Biochemist: Which surface does this minibinder cover on its target, the bacterial ribosomal protein S18 acetylase RimI-like enzyme?

Target: MALTIEGLSRHNLEDIGRVDGTFVVDAELVLSFEAGSFRQRTIPVDAYTKRYRDADLEELSEYLDTPDHAGFIAYLDDRVAGRLLVRENWNRFALIENIEVDAHCRRRGVGRALMKQAISWAAARRLPGVMLETQSNNVAACRLYESCGFVLGGFDRLLYTGEDPQTTETALFWYLQIGPDASA

Starting binder: DDFPVDSRNLLWGFFRPFTDRDGNEINIYKYIYRDPRDPRILYYRIEVYIYYPDGSKRVYRRTYVFRV

Folding the sequences together gives this model.
Amino acid sequence: MALTIEGLSRHNLEDIGRVDGTFVVDAELVLSFEAGSFRQRTIPVDAYTKRYRDADLEELSEYLDTPDHAGFIAYLDDRVAGRLLVRENWNRFALIENIEVDAHCRRRGVGRALMKQAISWAAARRLPGVMLETQSNNVAACRLYESCGFVLGGFDRLLYTGEDPQTTETALFWYLQIGPDASA
Amino acid sequence: DDFPVDSRNLLWGFFRPFTDRDGNEINIYKYIYRDPRDPRILYYRIEVYIYYPDGSKRVYRRTYVFRV
Repeated sequence: MALTIEGLSRHNLEDIGRVDGTFVVDAELVLSFEAGSFRQRTIPVDAYTKRYRDADLEELSEYLDTPDHAGFIAYLDDRVAGRLLVRENWNRFALIENIEVDAHCRRRGVGRALMKQAISWAAARRLPGVMLETQSNNVAACRLYESCGFVLGGFDRLLYTGEDPQTTETALFWYLQIGPDASA
Repeated sequence: DDFPVDSRNLLWGFFRPFTDRDGNEINIYKYIYRDPRDPRILYYRIEVYIYYPDGSKRVYRRTYVFRV
């Protein structure tokens, strides 16, 4: 299998929309503070599918034309396999706005390759690290982030309640610091 | 303080690990949790764990109580 990643351009713009980001939720992360640290465990839930909203063309234009934004498309054997949208955030971290692997391309290194691309982009811009927000019901993504060296730097059980008062999803904020100044 | 701080009452959290200029490893935890017996009471707790190069450790803890 040949895995390649291309920068988003007007030539490949249509491909970014060809990623089926639907995933199955069958577990949730729950948090506690025990023995001097935040602890994570998973609990099973009745399975359901979830997908995130797709960016429209106006939103995507920023990733073509703005120097502090970047898009990337992953291909596996010439098929669209995943996408990444990343930008410089107000706090100077590189923010992953969207990272998705096509439902038919999972467990083939696509997600890890896209994470490495985001880290390389941040390093090239001399940013202090990479951050992202996900939800407690996206356990597979959390495992990917941990495998790439991200640590859970924060969480918020109230963040999504304005849109959905019945939500059980906790916002999870994952961070990777780059380089020797991480200790500052 | 005599009850678990877990998914039933833990509302918000922050974790920052770093190494200071003297080589001490610092873990900062901040978290907000609700009293399970009175939902109008919130606790804000800050814990700082300092690990010195000689293997010793120091823990600083502060708890602030708020009524909403």

Structural biologist: Mainly two stretches of strand and loop, target V30 to F38 and G153 to R157. The structures are computed, as is every verdict on whether a mutation helps, hurts or preserves binding.

Biochemist: The first trial mutates the binder's strands: F to H at position 15 and Y to M at position 29. What do the originals touch?

Structural biologist: F15 rests on target F38 and pairs backbones with G153. Y29 covers target F33 and G36 to F38, hydrogen-bonding to G36's backbone. The variant is predicted to bind far worse, with no reliable placement, perhaps because that hydrophobic patch needs large rings.

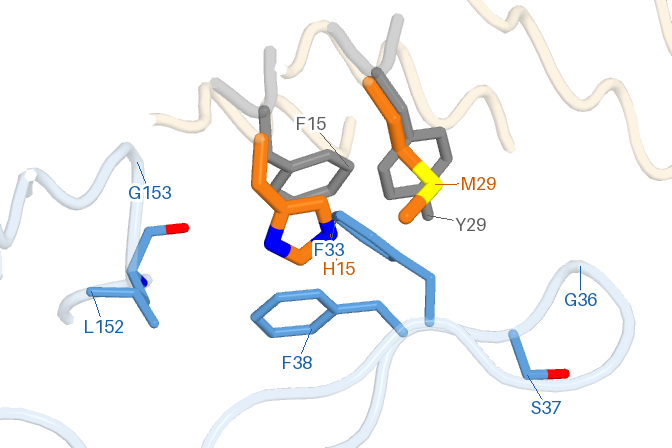
Binder positions 15 (F to H) and 29 (Y to M) near target F33 and F38, with old side chains gray, new ones orange and target residues blue. Each close-up shows one of several predicted models, with close polar atoms joined by dashes; the text counts only contacts that most of the models share.

Biochemist: What about V to A at position 5, G to S at position 13, F to I at position 14 and K to E at position 30?

Structural biologist: V5 and G13 pair backbones with target F33 and F155 respectively, V5 also packing there; F14 and K30 graze target F38. Predicted affinity is much lower, and the docking is uncertain. A side chain at 13 might crowd the strand pairing.

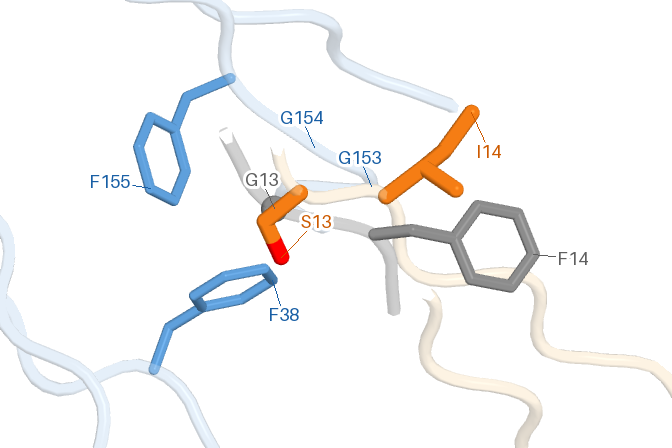
Binder positions 13 (G to S) and 14 (F to I) near target G154 and F155.

Biochemist: And S to T at position 7, L to G at position 11, Y to W at position 31 and E to R at position 47?

Structural biologist: S7 touches target V30 and hydrogen-bonds to L31 and R157; L11 pairs with R157; Y31 and E47 lie against target F33. These mutations are predicted to diminish binding sharply. No convincing complex emerges; glycine may loosen the pairing strand.

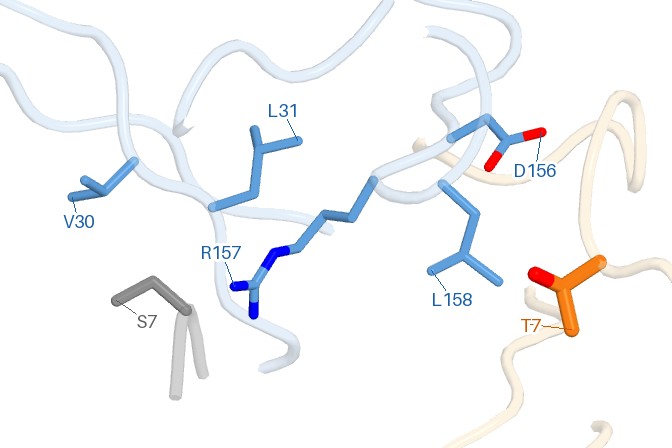
Binder position 7 (S to T) near target V30 and R157, with the designs superimposed.

Biochemist: Suppose we take S to A at position 7, L to A at position 11, Y to N at position 29 and E to N at position 47?

Structural biologist: Those residues hold target V30, R157 and the F33 patch. The modelled interface deteriorates badly and the binder shifts. A7 and A11 have no lasting contacts, N29 brushes target E59, and N47 hydrogen-bonds to E62. The smaller side chains probably cannot anchor the original site.

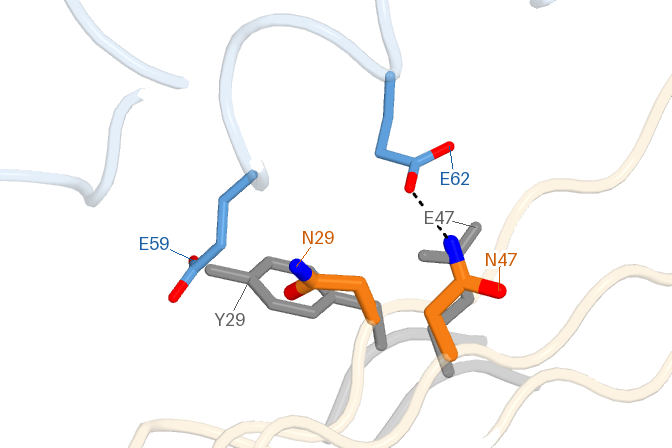
Binder positions 29 (Y to N) and 47 (E to N) near target E59 and E62, with the designs superimposed.

Biochemist: How about F to A at position 14 and Y to F at position 31?

Structural biologist: F14 skims target F38, G153 and G154; Y31 packs against F33 and F38. This design is predicted to bind better and becomes the current lead. Contacts stay the same. Shedding a hydroxyl beside two phenylalanines may help, though either mutation could be responsible.

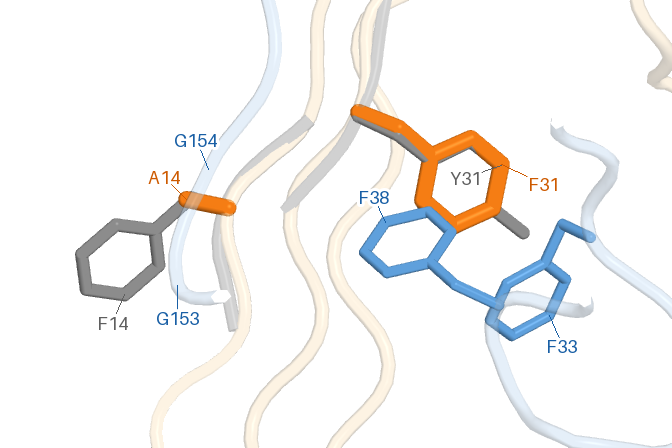
Binder positions 31 (Y to F) and 14 (F to A) near target F33, F38 and G154.

Biochemist: From there, A to W at position 14 and Y to G at position 64?

Structural biologist: A14 scarcely reaches the target, and Y64 has no regular contact. Predicted affinity is far lower. W14 remains peripheral, while F15 and Y49 gain contacts with target G153 and G36, which doesn't explain the drop. Glycine might destabilize the binder's fourth strand.

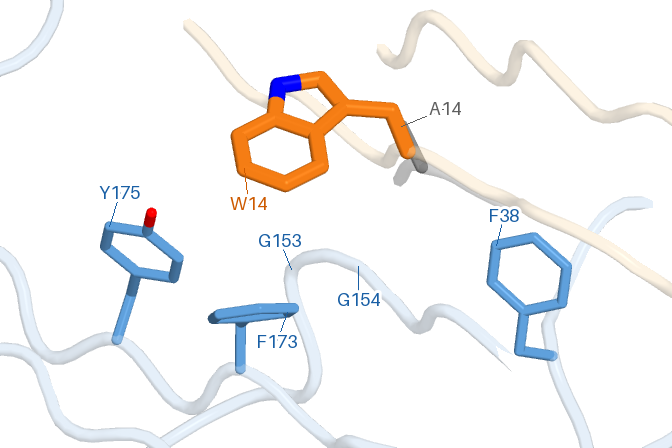
Binder position 14 (A to W) near target F38, G153 and G154.

Biochemist: What of L to I at position 11 and E to M at position 47?

Structural biologist: L11 pairs with target R157, and E47 leans on F33. The pair is predicted to impair binding severely. Both contacts survive and I11 adds target L158, although V5 stops packing on F33. The contacts offer no clear cause.

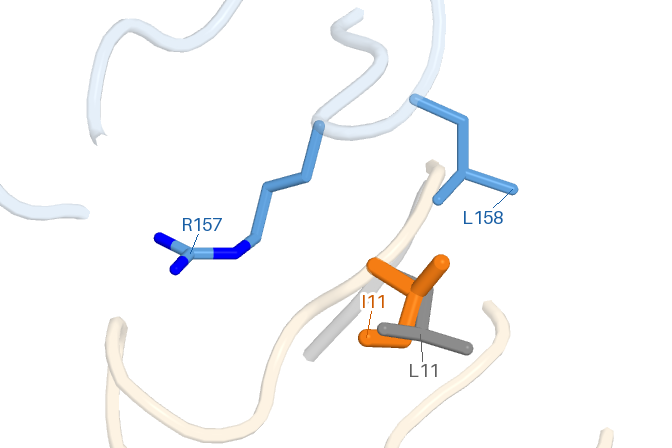
Binder position 11 (L to I) near target R157 and L158.

Biochemist: Take V to E at position 5, A to R at position 14, F to Y at position 31 and Y to R at position 51.

Structural biologist: V5 and F31 both contact target F33, A14 is marginal, and Y51 has no stable partner. The variant is predicted to bind much worse. E5 disengages, Y31 leaves target F38, and S7 loses V30 and L31. The binder's N-terminal loop seems to peel away.

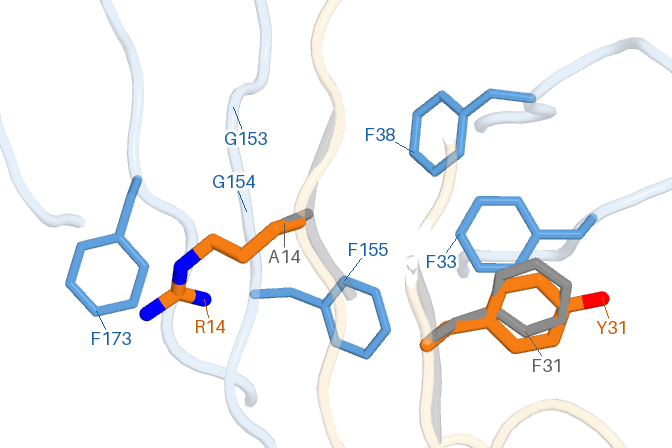
Binder positions 14 (A to R) and 31 (F to Y) near target F33, F38 and F155.

Biochemist: And D to M at position 1 and V to L at position 5, again with A to R at position 14 and F to Y at position 31?

Structural biologist: D1 has no persistent contact; the others sit as just described. Predicted affinity is lower than the current lead's. L5 keeps target F33 and R14 hydrogen-bonds to F155's backbone, but L10 loses target L31. The milder decline suggests E5 or R51 added to the previous one.

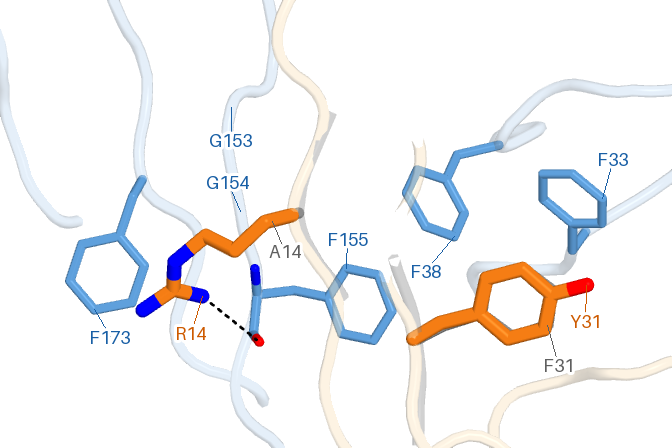
Binder positions 14 (A to R) and 31 (F to Y) near target F33, G154 and F155.

Biochemist: What happens with L to W at position 10 and W to K at position 12?

Structural biologist: L10 nestles among target L31, S32 and F155, and W12 lies over D156. The modelled interface deteriorates greatly, leaving no dependable arrangement. Tryptophan may be too bulky at 10, and lysine lacks W12's flat face.

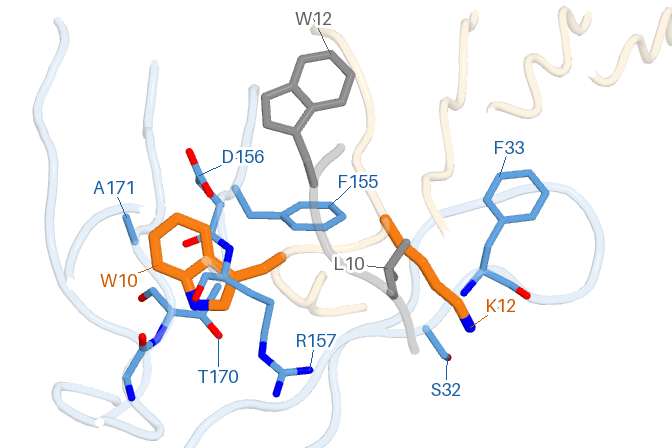
Binder positions 10 (L to W) and 12 (W to K) near target F155 and D156, with the designs superimposed.

Biochemist: Consider L to Y at position 10, L to F at position 11, G to E at position 13 and Y to Q at position 29.

Structural biologist: L10 and G13 meet target F155, L11 pairs with R157, and Y29 covers the F33 patch. This set is predicted to diminish binding heavily, with no settled position. Glutamate may put charge against hydrophobic surface.

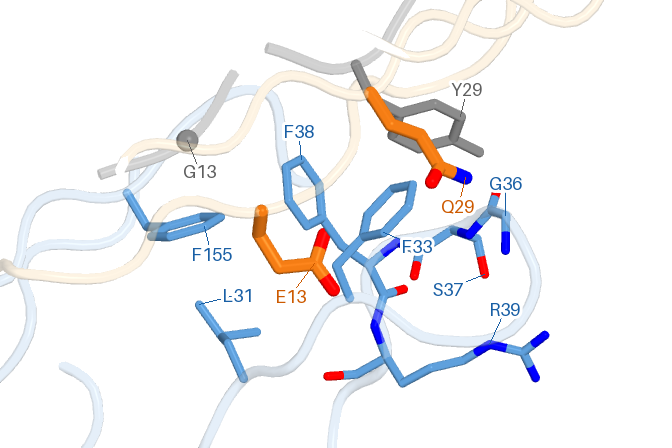
Binder positions 29 (Y to Q) and 13 (G to E) near target F38 and F155, with the designs superimposed.

Biochemist: And R to K at position 8, L to M at position 10, F to K at position 15 and Y to H at position 29?

Structural biologist: R8 brushes target R157, L10 packs against L31, and both rings contact F38. Predicted affinity is far lower and the placement unresolved, plausibly because polar residues again replace those rings.

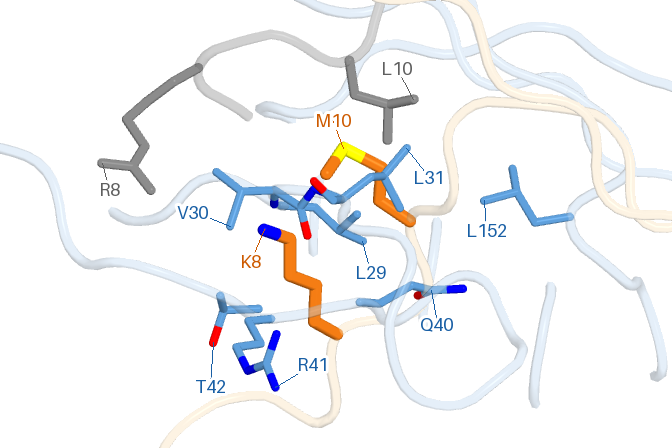
Binder positions 10 (L to M) and 8 (R to K) near target V30 and L31, with the designs superimposed.

Biochemist: How do L to P at position 11 and F to A at position 31 fare?

Structural biologist: L11 pairs with target R157; F31 covers F33 and F38. They are predicted to impair binding drastically, without a credible complex. Proline lacks the amide hydrogen used in strand pairing, and alanine probably leaves a gap.

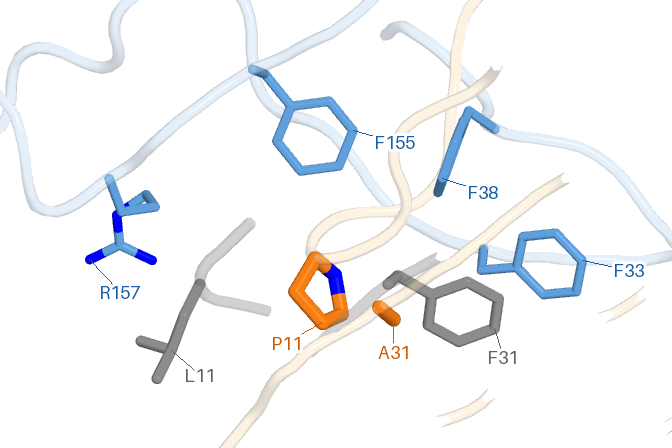
Binder positions 11 (L to P) and 31 (F to A) near target R157 and F33, with the designs superimposed.

Biochemist: What about R to E at position 8, A to W at position 14, R to D at position 37 and Y to W at position 49?

Structural biologist: R8 and A14 make glancing contacts, R37 nothing lasting, and Y49 sits on target G36. Together they are predicted to boost binding, and this becomes the current lead. W49 also covers target A35, and E8's backbone hydrogen-bonds to R157. Binder D2, P4 and L10 gain target A35, E34 and F38 respectively, though V5's packing and S7's pairing with L31 go. A broader ring and less positive charge near R157 may contribute. W14's presence suggests glycine at 64 caused the earlier drop.

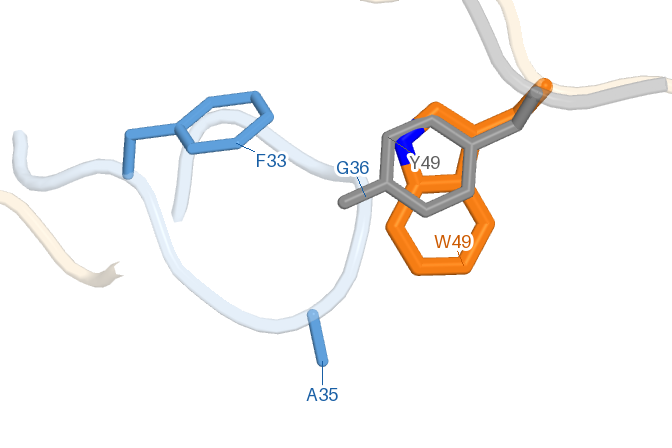
Binder position 49 (Y to W) near target A35 and G36.

Biochemist: Then V to Y at position 5, L to E at position 11, W to M at position 12 and R to W at position 16?

Structural biologist: V5, L11 and R16 hydrogen-bond to the backbones of target F33, R157 and G153 respectively; W12 covers D156. The variant is predicted to bind far worse and cannot be placed reliably, perhaps because both stretches are disturbed at once.

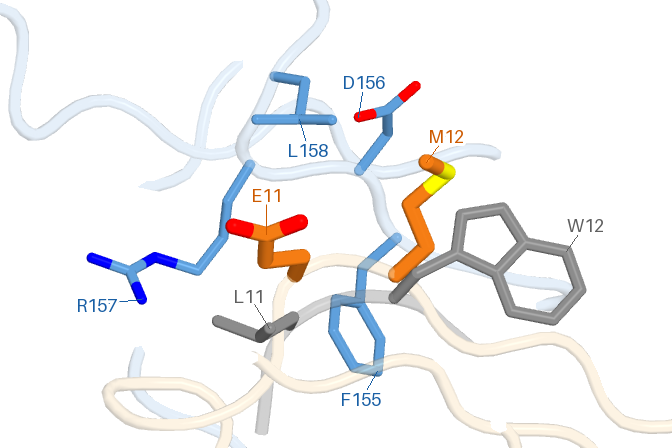
Binder positions 11 (L to E) and 12 (W to M) near target D156 and R157.

Biochemist: And D to Q at position 6 with K to V at position 30?

Structural biologist: They only graze target S32 and F38 respectively. Predicted affinity is lower. Those light contacts persist, but L10's backbone loses its hydrogen bond to target R157, possibly through a change in loop shape.

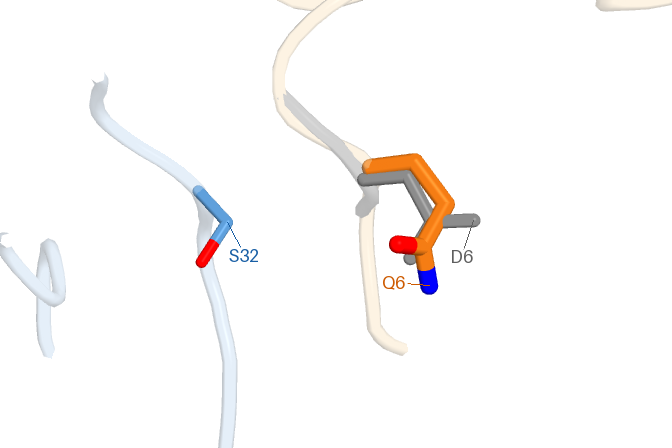
Binder position 6 (D to Q) near target S32.

Biochemist: What of S to D at position 7, L to F at position 11, F to I at position 31 and R to F at position 34?

Structural biologist: S7 touches target V30 and, like L11, bonds to R157. F31 covers target F33 and F38, while R34 sits near the like-charged R157. The modelled interface deteriorates steeply, with no trustworthy docking. Lost aromatic packing may outweigh any relief of repulsion.

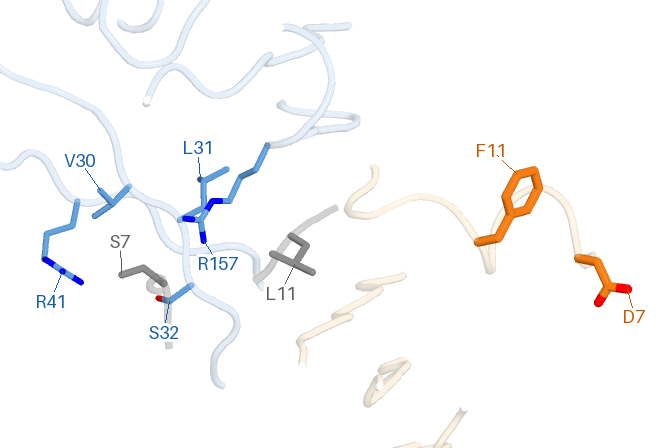
Binder positions 7 (S to D) and 11 (L to F) near target V30 and R157, with the designs superimposed.

Biochemist: Which design is best overall?

Structural biologist: The current lead, carrying E8, W14, F31, D37 and W49. It is predicted to bind better than the start, with a confidently modelled interface.

Final binder: DDFPVDSENLLWGWFRPFTDRDGNEINIYKFIYRDPDDPRILYYRIEVWIYYPDGSKRVYRRTYVFRV

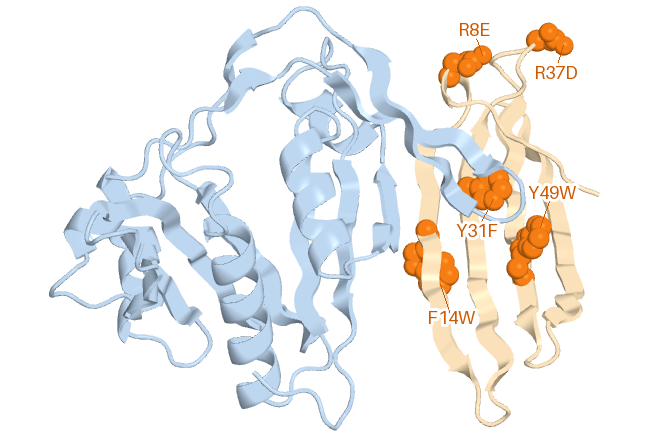
The final complex, with the target pale blue, the binder pale orange and side chains differing from the start as orange spheres.

Biochemist: So what does this target want?

Structural biologist: The predictions favor a binder strand pairing with target G153, F155 and R157 through F15, G13 and L11, flanked by L10 and W12. They favor aromatic rings at binder positions 15, 29 and 31 over target F33 and F38, and W49 over A35 and G36. The binder's loop does best with small V5 and S7, while position 14 accepts alanine or tryptophan. They disfavor polar or small replacements for those rings, bulk at 10, side chains at 13, and glycine or proline in strands. Because mutations always come in groups, each preference remains an inference.